Scientist: The target is a cytochrome b5 heme-binding domain-containing protein from Basidiomycota.

Its sequence: MNAVPPEPIAPPKDDPYTLERLKDFNGADPTKPVYVSIKGTVFDVSAKRDTYGPGGSYALLAGKDASVALGKSSLKLEDAIADYSQLGPSEMQTLDQWHGFFTKKYSIVGRVVDMPESVRSN

The starting minibinder: PYDYLELLELLEQLKDKALRARAASGGSSGGGDEKIRFLDLMIEEVREAMEEELEEEEERRRRRRRQ

Predicted starting complex, target first:
């Protein structure tokens, strides 16, 4: 197997984002990257712009915190929200598995600083 | 450190549960179909990531996988 490997995942950054600012990274502007937040960790999913950008299967999640949607395995608009405090234990396990998957697969570009108080670590 | 197989197994179990719930409701609700579609897409994304990780390992095993 002599295929050229894809570019390495960029080192993680800790830039601050608000939930409102994240909306600018929903894939609608082709000059900007596409971001998804999971448990307040902001991932750069631009490598999968066809999936997360406009018209893609996960476009609902782009530019948002996807914690509830991923924990519940839901593409409903009302579940594309950050307040995952009400997830049950199995839904939290699912969410944590997704966070691990994204951490391995995508670059971390920052964190959401205005997550709901119910899920804030401080 | 990360075990793609754990996530894949969890997603397959969630999909099986969603299929059973749709069948129990008679299939009249569209909400169950969207959850299944979501789970199928996520399963495929996890499998793609597994394939990328296994490419080097597969060089040693490609002769055994002719089927």
């Amino acid at each position: 197997m002599n295929a050229v490997p894809p570019e390495p995942i960029a080192p993680p950054k800790d830039d601050p984002y608000t939930l409102e600012r994240l909306k600018d990274f929903n894939g609608a502007d082709p000059t900007k990257p596409v971001y998804v937040s999971i448990k307040g960790t902001v991932f750069d999913v631009s490598a999968k712009r066809d999936t997360y950008g406009p018209g893609g299967s996960y476009a609902l999640l782009a530019g948002k915190d996807a914690s509830v949607a991923l924990g519940k395995s839901s593409l409903k608009l009302e579940d594309a929200i950050a307040d995952y405090s009400q997830l049950g234990p199995s839904e939290m396990q699912t969410l944590d598995q997704w966070h691990g998957f994204f951490t391995k697969k995508y670059s971390i570009v920052g964190r959401v600083v205005d997550m709901p108080e119910s899920v804030r670590s401080n | 450190p990360y075990d793609y197989l754990e996530l894949l197994e969890l997603l397959e179990q969630l999909k099986d549960k969603a299929l059973r719930a749709r069948a129990a409701s008679g299939g009249s609700s569209g909400g169950g179909d969207e959850k299944i579609r979501f789970l199928d897409l996520m399963i495929e994304e996890v499998r793609e990531a597994m394939e990328e990780e296994l490419e080097e390992e597969e060089e040693r095993r490609r002769r055994r996988r002719r089927q």

All structures and binding outcomes here are computed predictions, and none has been measured.

The first swap is p.Met42Ile. In the binder's second helix, Met42 touches target Tyr58 and Trp98, with a backbone hydrogen bond to Tyr58. Does the swap sacrifice binding strength?

Colleague: Yes, predicted strength falls, and no reliable bound arrangement emerges. Isoleucine branches close to the backbone, which may fit poorly here. The starting sequence remains the working design.

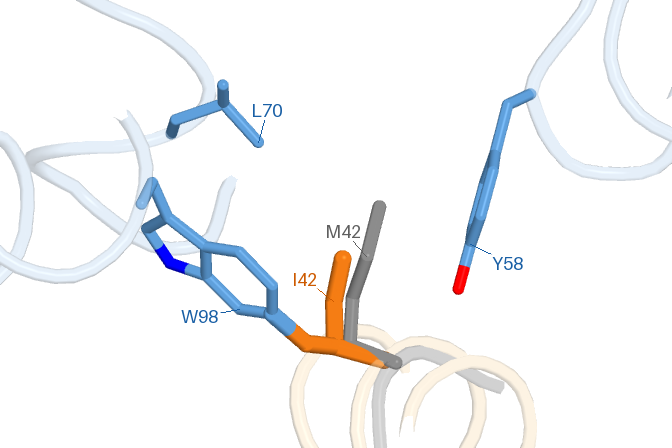
Binder p.Met42Ile, with the old side chain gray, the new one orange, and target Tyr58, Leu70 and Trp98 blue. In every panel, a dashed line is a polar contact in that particular model; the text counts only contacts that most of the models share.

Scientist: In the binder's first helix, Leu7 rests against target Gln97, Trp98 and Phe101. Does p.Leu7Met raise, lower or preserve binding?

Colleague: It raises predicted binding and joins the working design. Methionine keeps Gln97 and Trp98 but leaves Phe101, and binder Tyr2 loses a hydrogen bond to Gln97. The contacts don't explain the gain, though a flexible side chain may settle more comfortably.

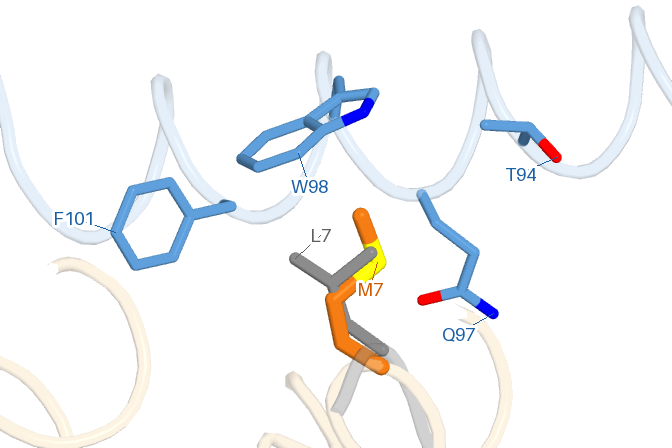
Binder p.Leu7Met with target Thr94, Gln97, Trp98 and Phe101.

Scientist: Binder Tyr4, in the same helix, touches target Phe101 and Lys104. Is binding stronger or weaker with p.Tyr4Glu?

Colleague: Weaker, as modelled. Glutamate forms a salt bridge with Lys104 but gives up Phe101, while binder Tyr2, Met42 and Glu45 lose hydrogen bonds. The charge pair apparently cannot replace the ring's packing.

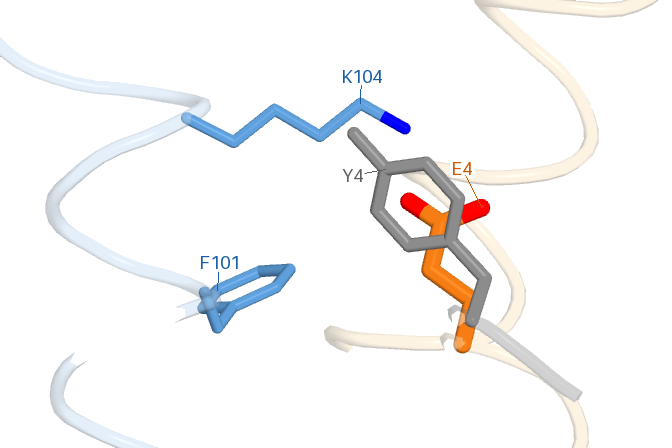
Binder p.Tyr4Glu with target Phe101 and Lys104.

Scientist: Leu11, in the binder's first helix, contacts target Trp98. Would skipping p.Leu11Pro mean missing a better binder?

Colleague: No, predicted binding declines, and the binder's placement becomes uncertain. Proline lacks the backbone hydrogen that a helix relies on, so it probably distorts this one.

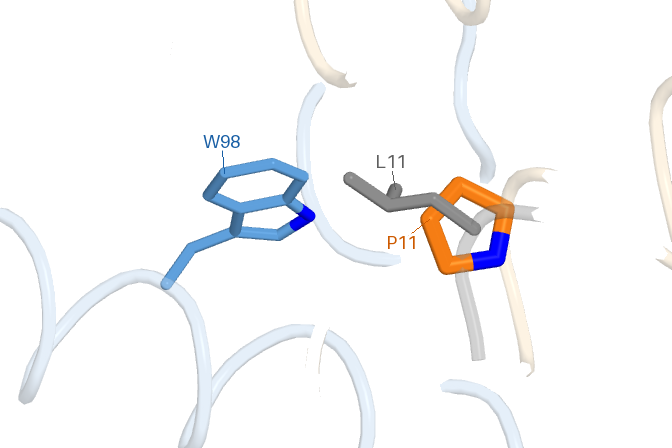
Binder p.Leu11Pro with target Trp98.

Scientist: Tyr2, in the binder's opening loop, hydrogen-bonds to the backbone of target Gln97 and touches that residue, Gly100, Phe101 and Lys104. Is p.Tyr2Ile bad news for binding?

Colleague: Yes, the prediction worsens. Isoleucine reaches the same residues without the hydrogen bond. Binder Leu41 also loses its backbone hydrogen bond to target Tyr58, and binder Val46 leaves target Trp98. A branched chain may cover this surface less well than a flat ring.

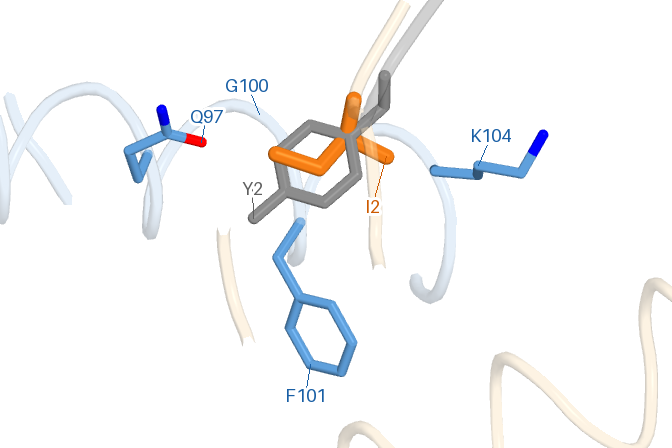
Binder p.Tyr2Ile with target Gln97, Gly100, Phe101 and Lys104.

Scientist: Val46, in the binder's second helix, sits against target Trp98 and Phe101. Does p.Val46Met sacrifice strength?

Colleague: Yes, the predicted loss is large, with no dependable complex to inspect. The space beside those rings may be too tight for the longer methionine.

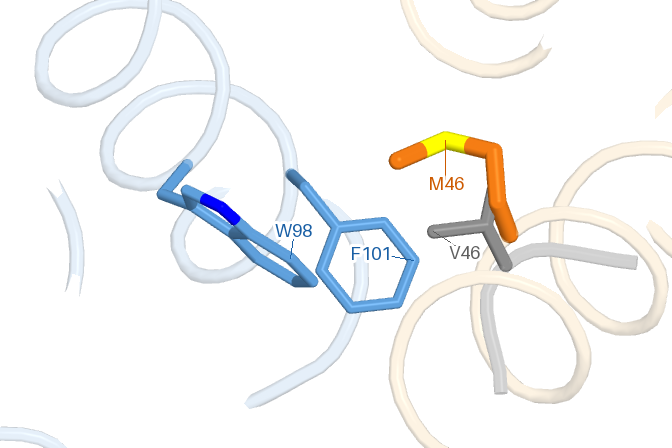
Binder p.Val46Met with target Trp98 and Phe101.

Scientist: The working design's Met7 touches target Gln97 and Trp98. Does p.Met7Gln raise, lower or preserve binding?

Colleague: It lowers computed binding and leaves the binder's position unresolved. Glutamine is similar in length, but its polar amide probably suits Trp98 less than nonpolar methionine does. Met7 stays.

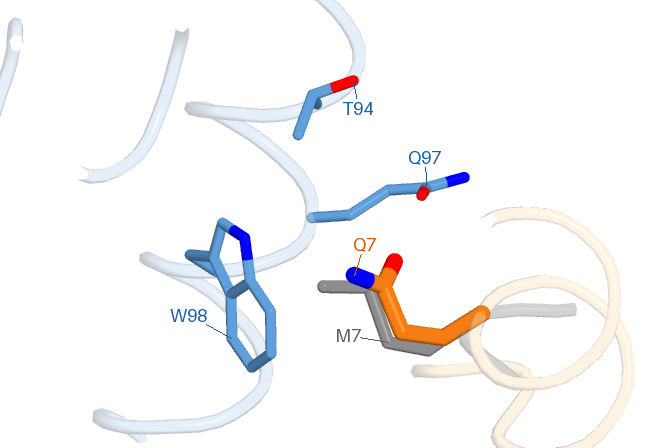
Binder p.Met7Gln with target Thr94, Gln97 and Trp98.

Scientist: This round returns to binder Leu11, against target Trp98. Stronger or weaker with p.Leu11Lys?

Colleague: Far weaker in the prediction, with no trustworthy placement. Lysine generally tolerates helices, so the likelier problem is burying a charge in nonpolar surroundings.

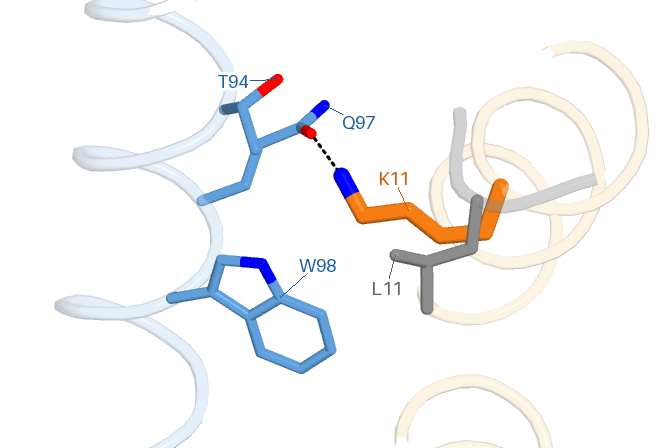
Binder p.Leu11Lys with target Thr94, Gln97 and Trp98.

Scientist: Ala49, in the binder's second helix, touches target Phe101. Would skipping p.Ala49Phe mean missing a better binder?

Colleague: No, binding is expected to decline, although phenylalanine keeps Phe101 and also reaches target Lys104 and Lys105. Those contacts don't explain the loss; the bulky ring may crowd the interface.

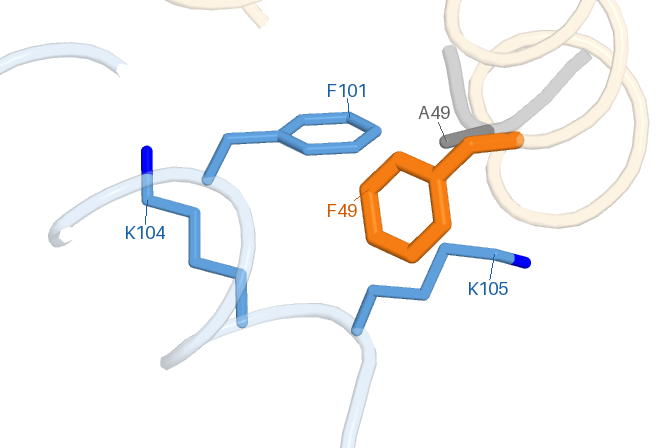
Binder p.Ala49Phe with target Phe101, Lys104 and Lys105.

Scientist: Further along that helix, binder Glu53 forms a salt bridge with target Lys104. Is p.Glu53His bad news?

Colleague: Yes, modelled binding weakens. Histidine finds no lasting contact, and the bridge from binder Glu52 to target Lys105 disappears too. Negative charge probably holds this stretch against the lysines.

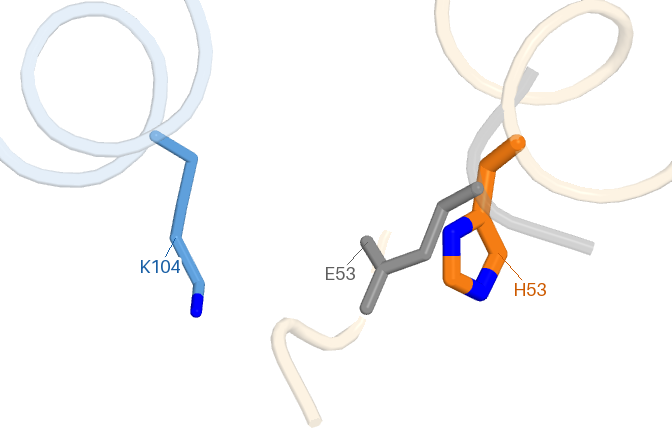
Binder p.Glu53His with target Lys104.

Scientist: Binder Tyr2 still lies against target Gln97, Gly100, Phe101 and Lys104, hydrogen-bonded to the Gln97 backbone. Does p.Tyr2Phe sacrifice strength?

Colleague: No, predicted strength improves, and the working design takes Phe2. The ring rests on Gly100 and Phe101 without the hydrogen bond. Together with the isoleucine result, this suggests that the flat ring matters and the hydroxyl is dispensable.

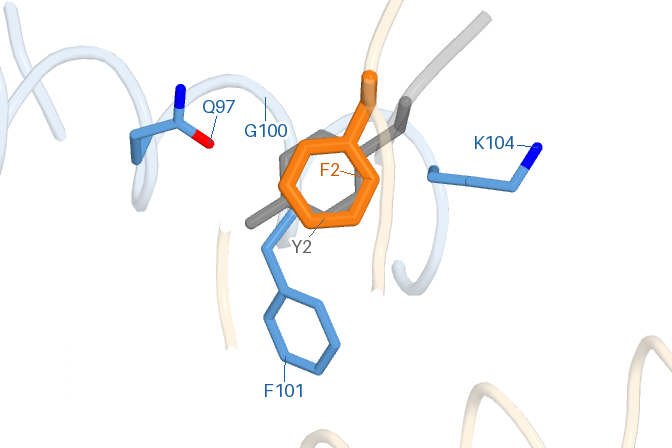
Binder p.Tyr2Phe with target Gln97, Gly100, Phe101 and Lys104.

Scientist: Gln13, in the binder's first helix, has no consistent contact with the target. Does p.Gln13Ser raise, lower or preserve binding?

Colleague: It roughly preserves predicted binding. Serine doesn't engage the target either, which is probably why little changes. The working design keeps Gln13.

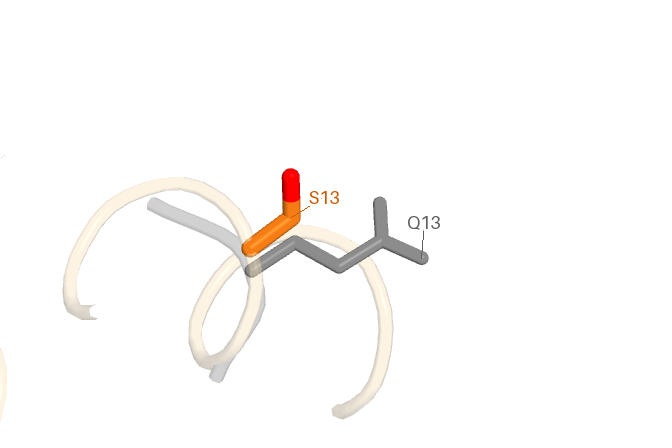
Binder p.Gln13Ser, with no target residue near enough to draw.

Scientist: Binder Met42 now touches target Tyr58 and Trp98 without a hydrogen bond. Stronger or weaker with p.Met42Asp?

Colleague: Stronger, by prediction, so Asp42 is carried forward. It keeps Trp98 and engages Tyr58 through backbone and side-chain hydrogen bonds. Binder Met7 gains contact with target Phe101, and binder Leu41 with target Ser57, while binder Leu11 leaves Trp98. Binder Glu45 trades target Phe101 and Tyr106 for a salt bridge with target Lys48. Aspartate may offer Tyr58 a polar partner that methionine and isoleucine cannot match, though the wider rearrangement could contribute.

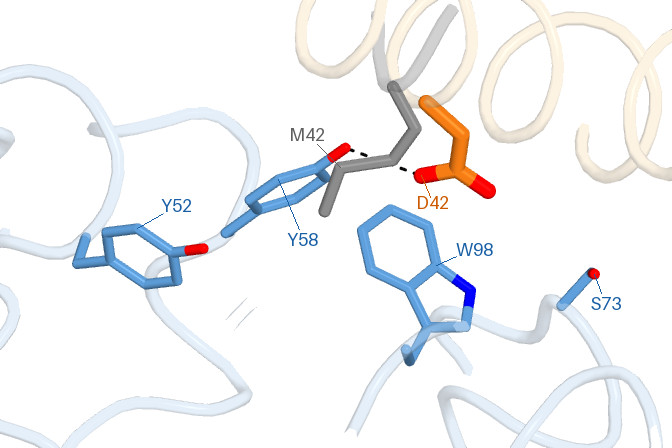
Binder p.Met42Asp with target Tyr52, Tyr58, Ser73 and Trp98.

Scientist: Glu6, in the binder's first helix, only grazes target Gln97. Would skipping p.Glu6Phe mean missing a better binder?

Colleague: No, computed binding declines. The new ring and binder Phe2 both settle against Gln97, but binder Tyr4 loses target Lys104, and binder Ala49 loses target Lys105. The added bulk may tilt the binder away from the lysines.

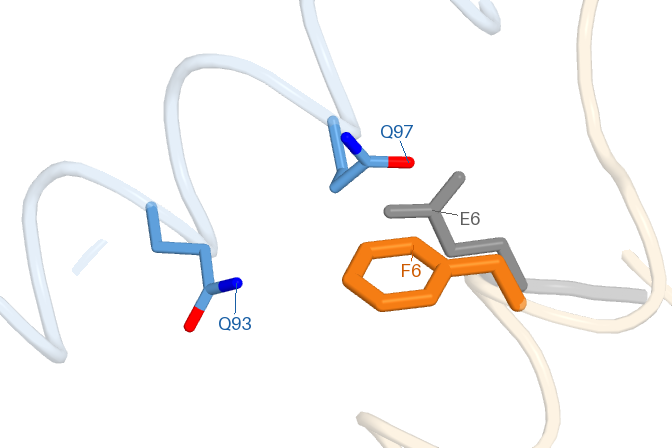
Binder p.Glu6Phe with target Gln93 and Gln97.

Scientist: Phe38, in the binder's second helix, meets target loop residues Tyr58, Ser73, Ser74 and Leu75. Is p.Phe38Val bad news?

Colleague: No, it's good news for predicted binding, and Val38 enters the working design. Valine touches only Ser73 and Leu75. The contacts alone don't explain the gain, but a smaller side chain may fit these loops with less strain.

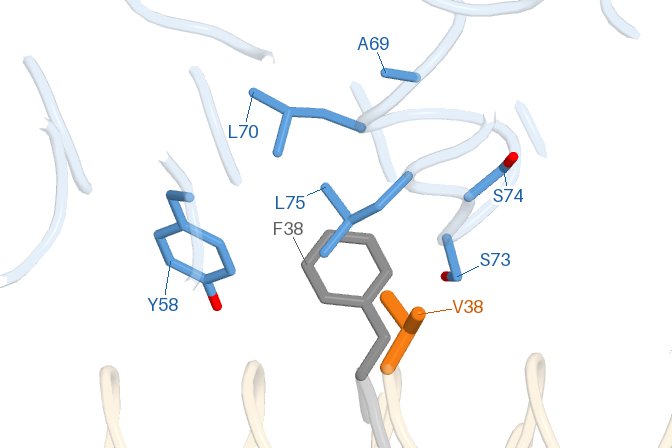
Binder p.Phe38Val with target residues including Tyr58, Ser73, Ser74 and Leu75.

Scientist: Binder Tyr4 still rests against target Phe101 and Lys104. Does p.Tyr4Phe sacrifice strength?

Colleague: No, predicted strength is about the same, and Tyr4 stays. Phenylalanine keeps the same partners, suggesting that the ring, which glutamate lacks, does the work.

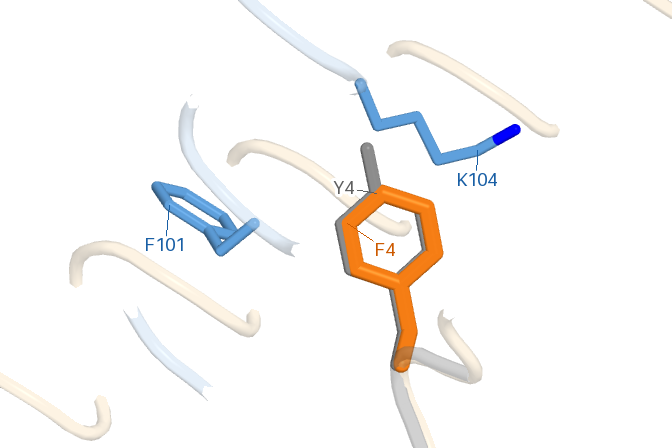
Binder p.Tyr4Phe with target Phe101 and Lys104.

Scientist: Which design comes out best overall?

Colleague: The one carrying p.Tyr2Phe + p.Leu7Met + p.Phe38Val + p.Met42Asp. It is predicted to bind far better than the start, and its interface is modelled with confidence.

Its sequence: PFDYLEMLELLEQLKDKALRARAASGGSSGGGDEKIRVLDLDIEEVREAMEEELEEEEERRRRRRRQ

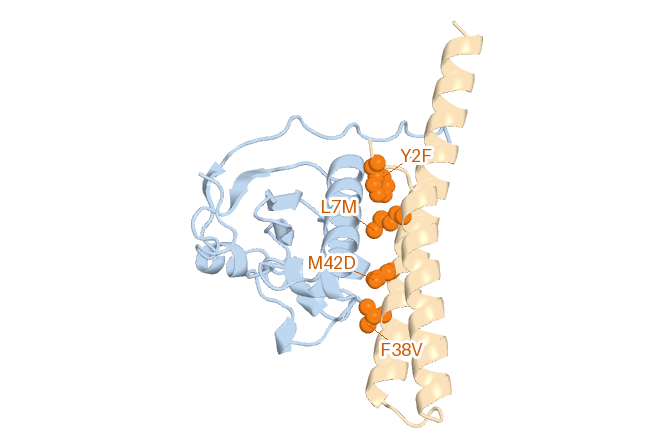
The final complex, with the target pale blue, the binder pale orange, and side chains that differ from the start as orange spheres.

Scientist: What does this target want from a binder?

Colleague: The predictions favor well-fitted nonpolar cover for the target helix bearing Gln97, Trp98, Gly100 and Phe101. On the binder, that means phenylalanine at position 2, tyrosine or phenylalanine at 4, methionine at 7, and small residues at 46 and 49. Facing the target's loops, they favor compact valine at 38 and aspartate at 42, hydrogen-bonded to target Tyr58. Binder Glu45 and Glu48 pair with target Lys48, while binder Glu52 and Glu53 pair with target Lys105 and Lys104, though of these only Glu53 is probed by a swap.

They disfavor replacing the binder's rings with isoleucine at 2 or glutamate at 4, and likewise glutamine at 7, proline or lysine at 11, isoleucine at 42, histidine at 53, and extra bulk at 6, 46 or 49. Matching the local shape and chemistry appears to matter more than touching more of the target.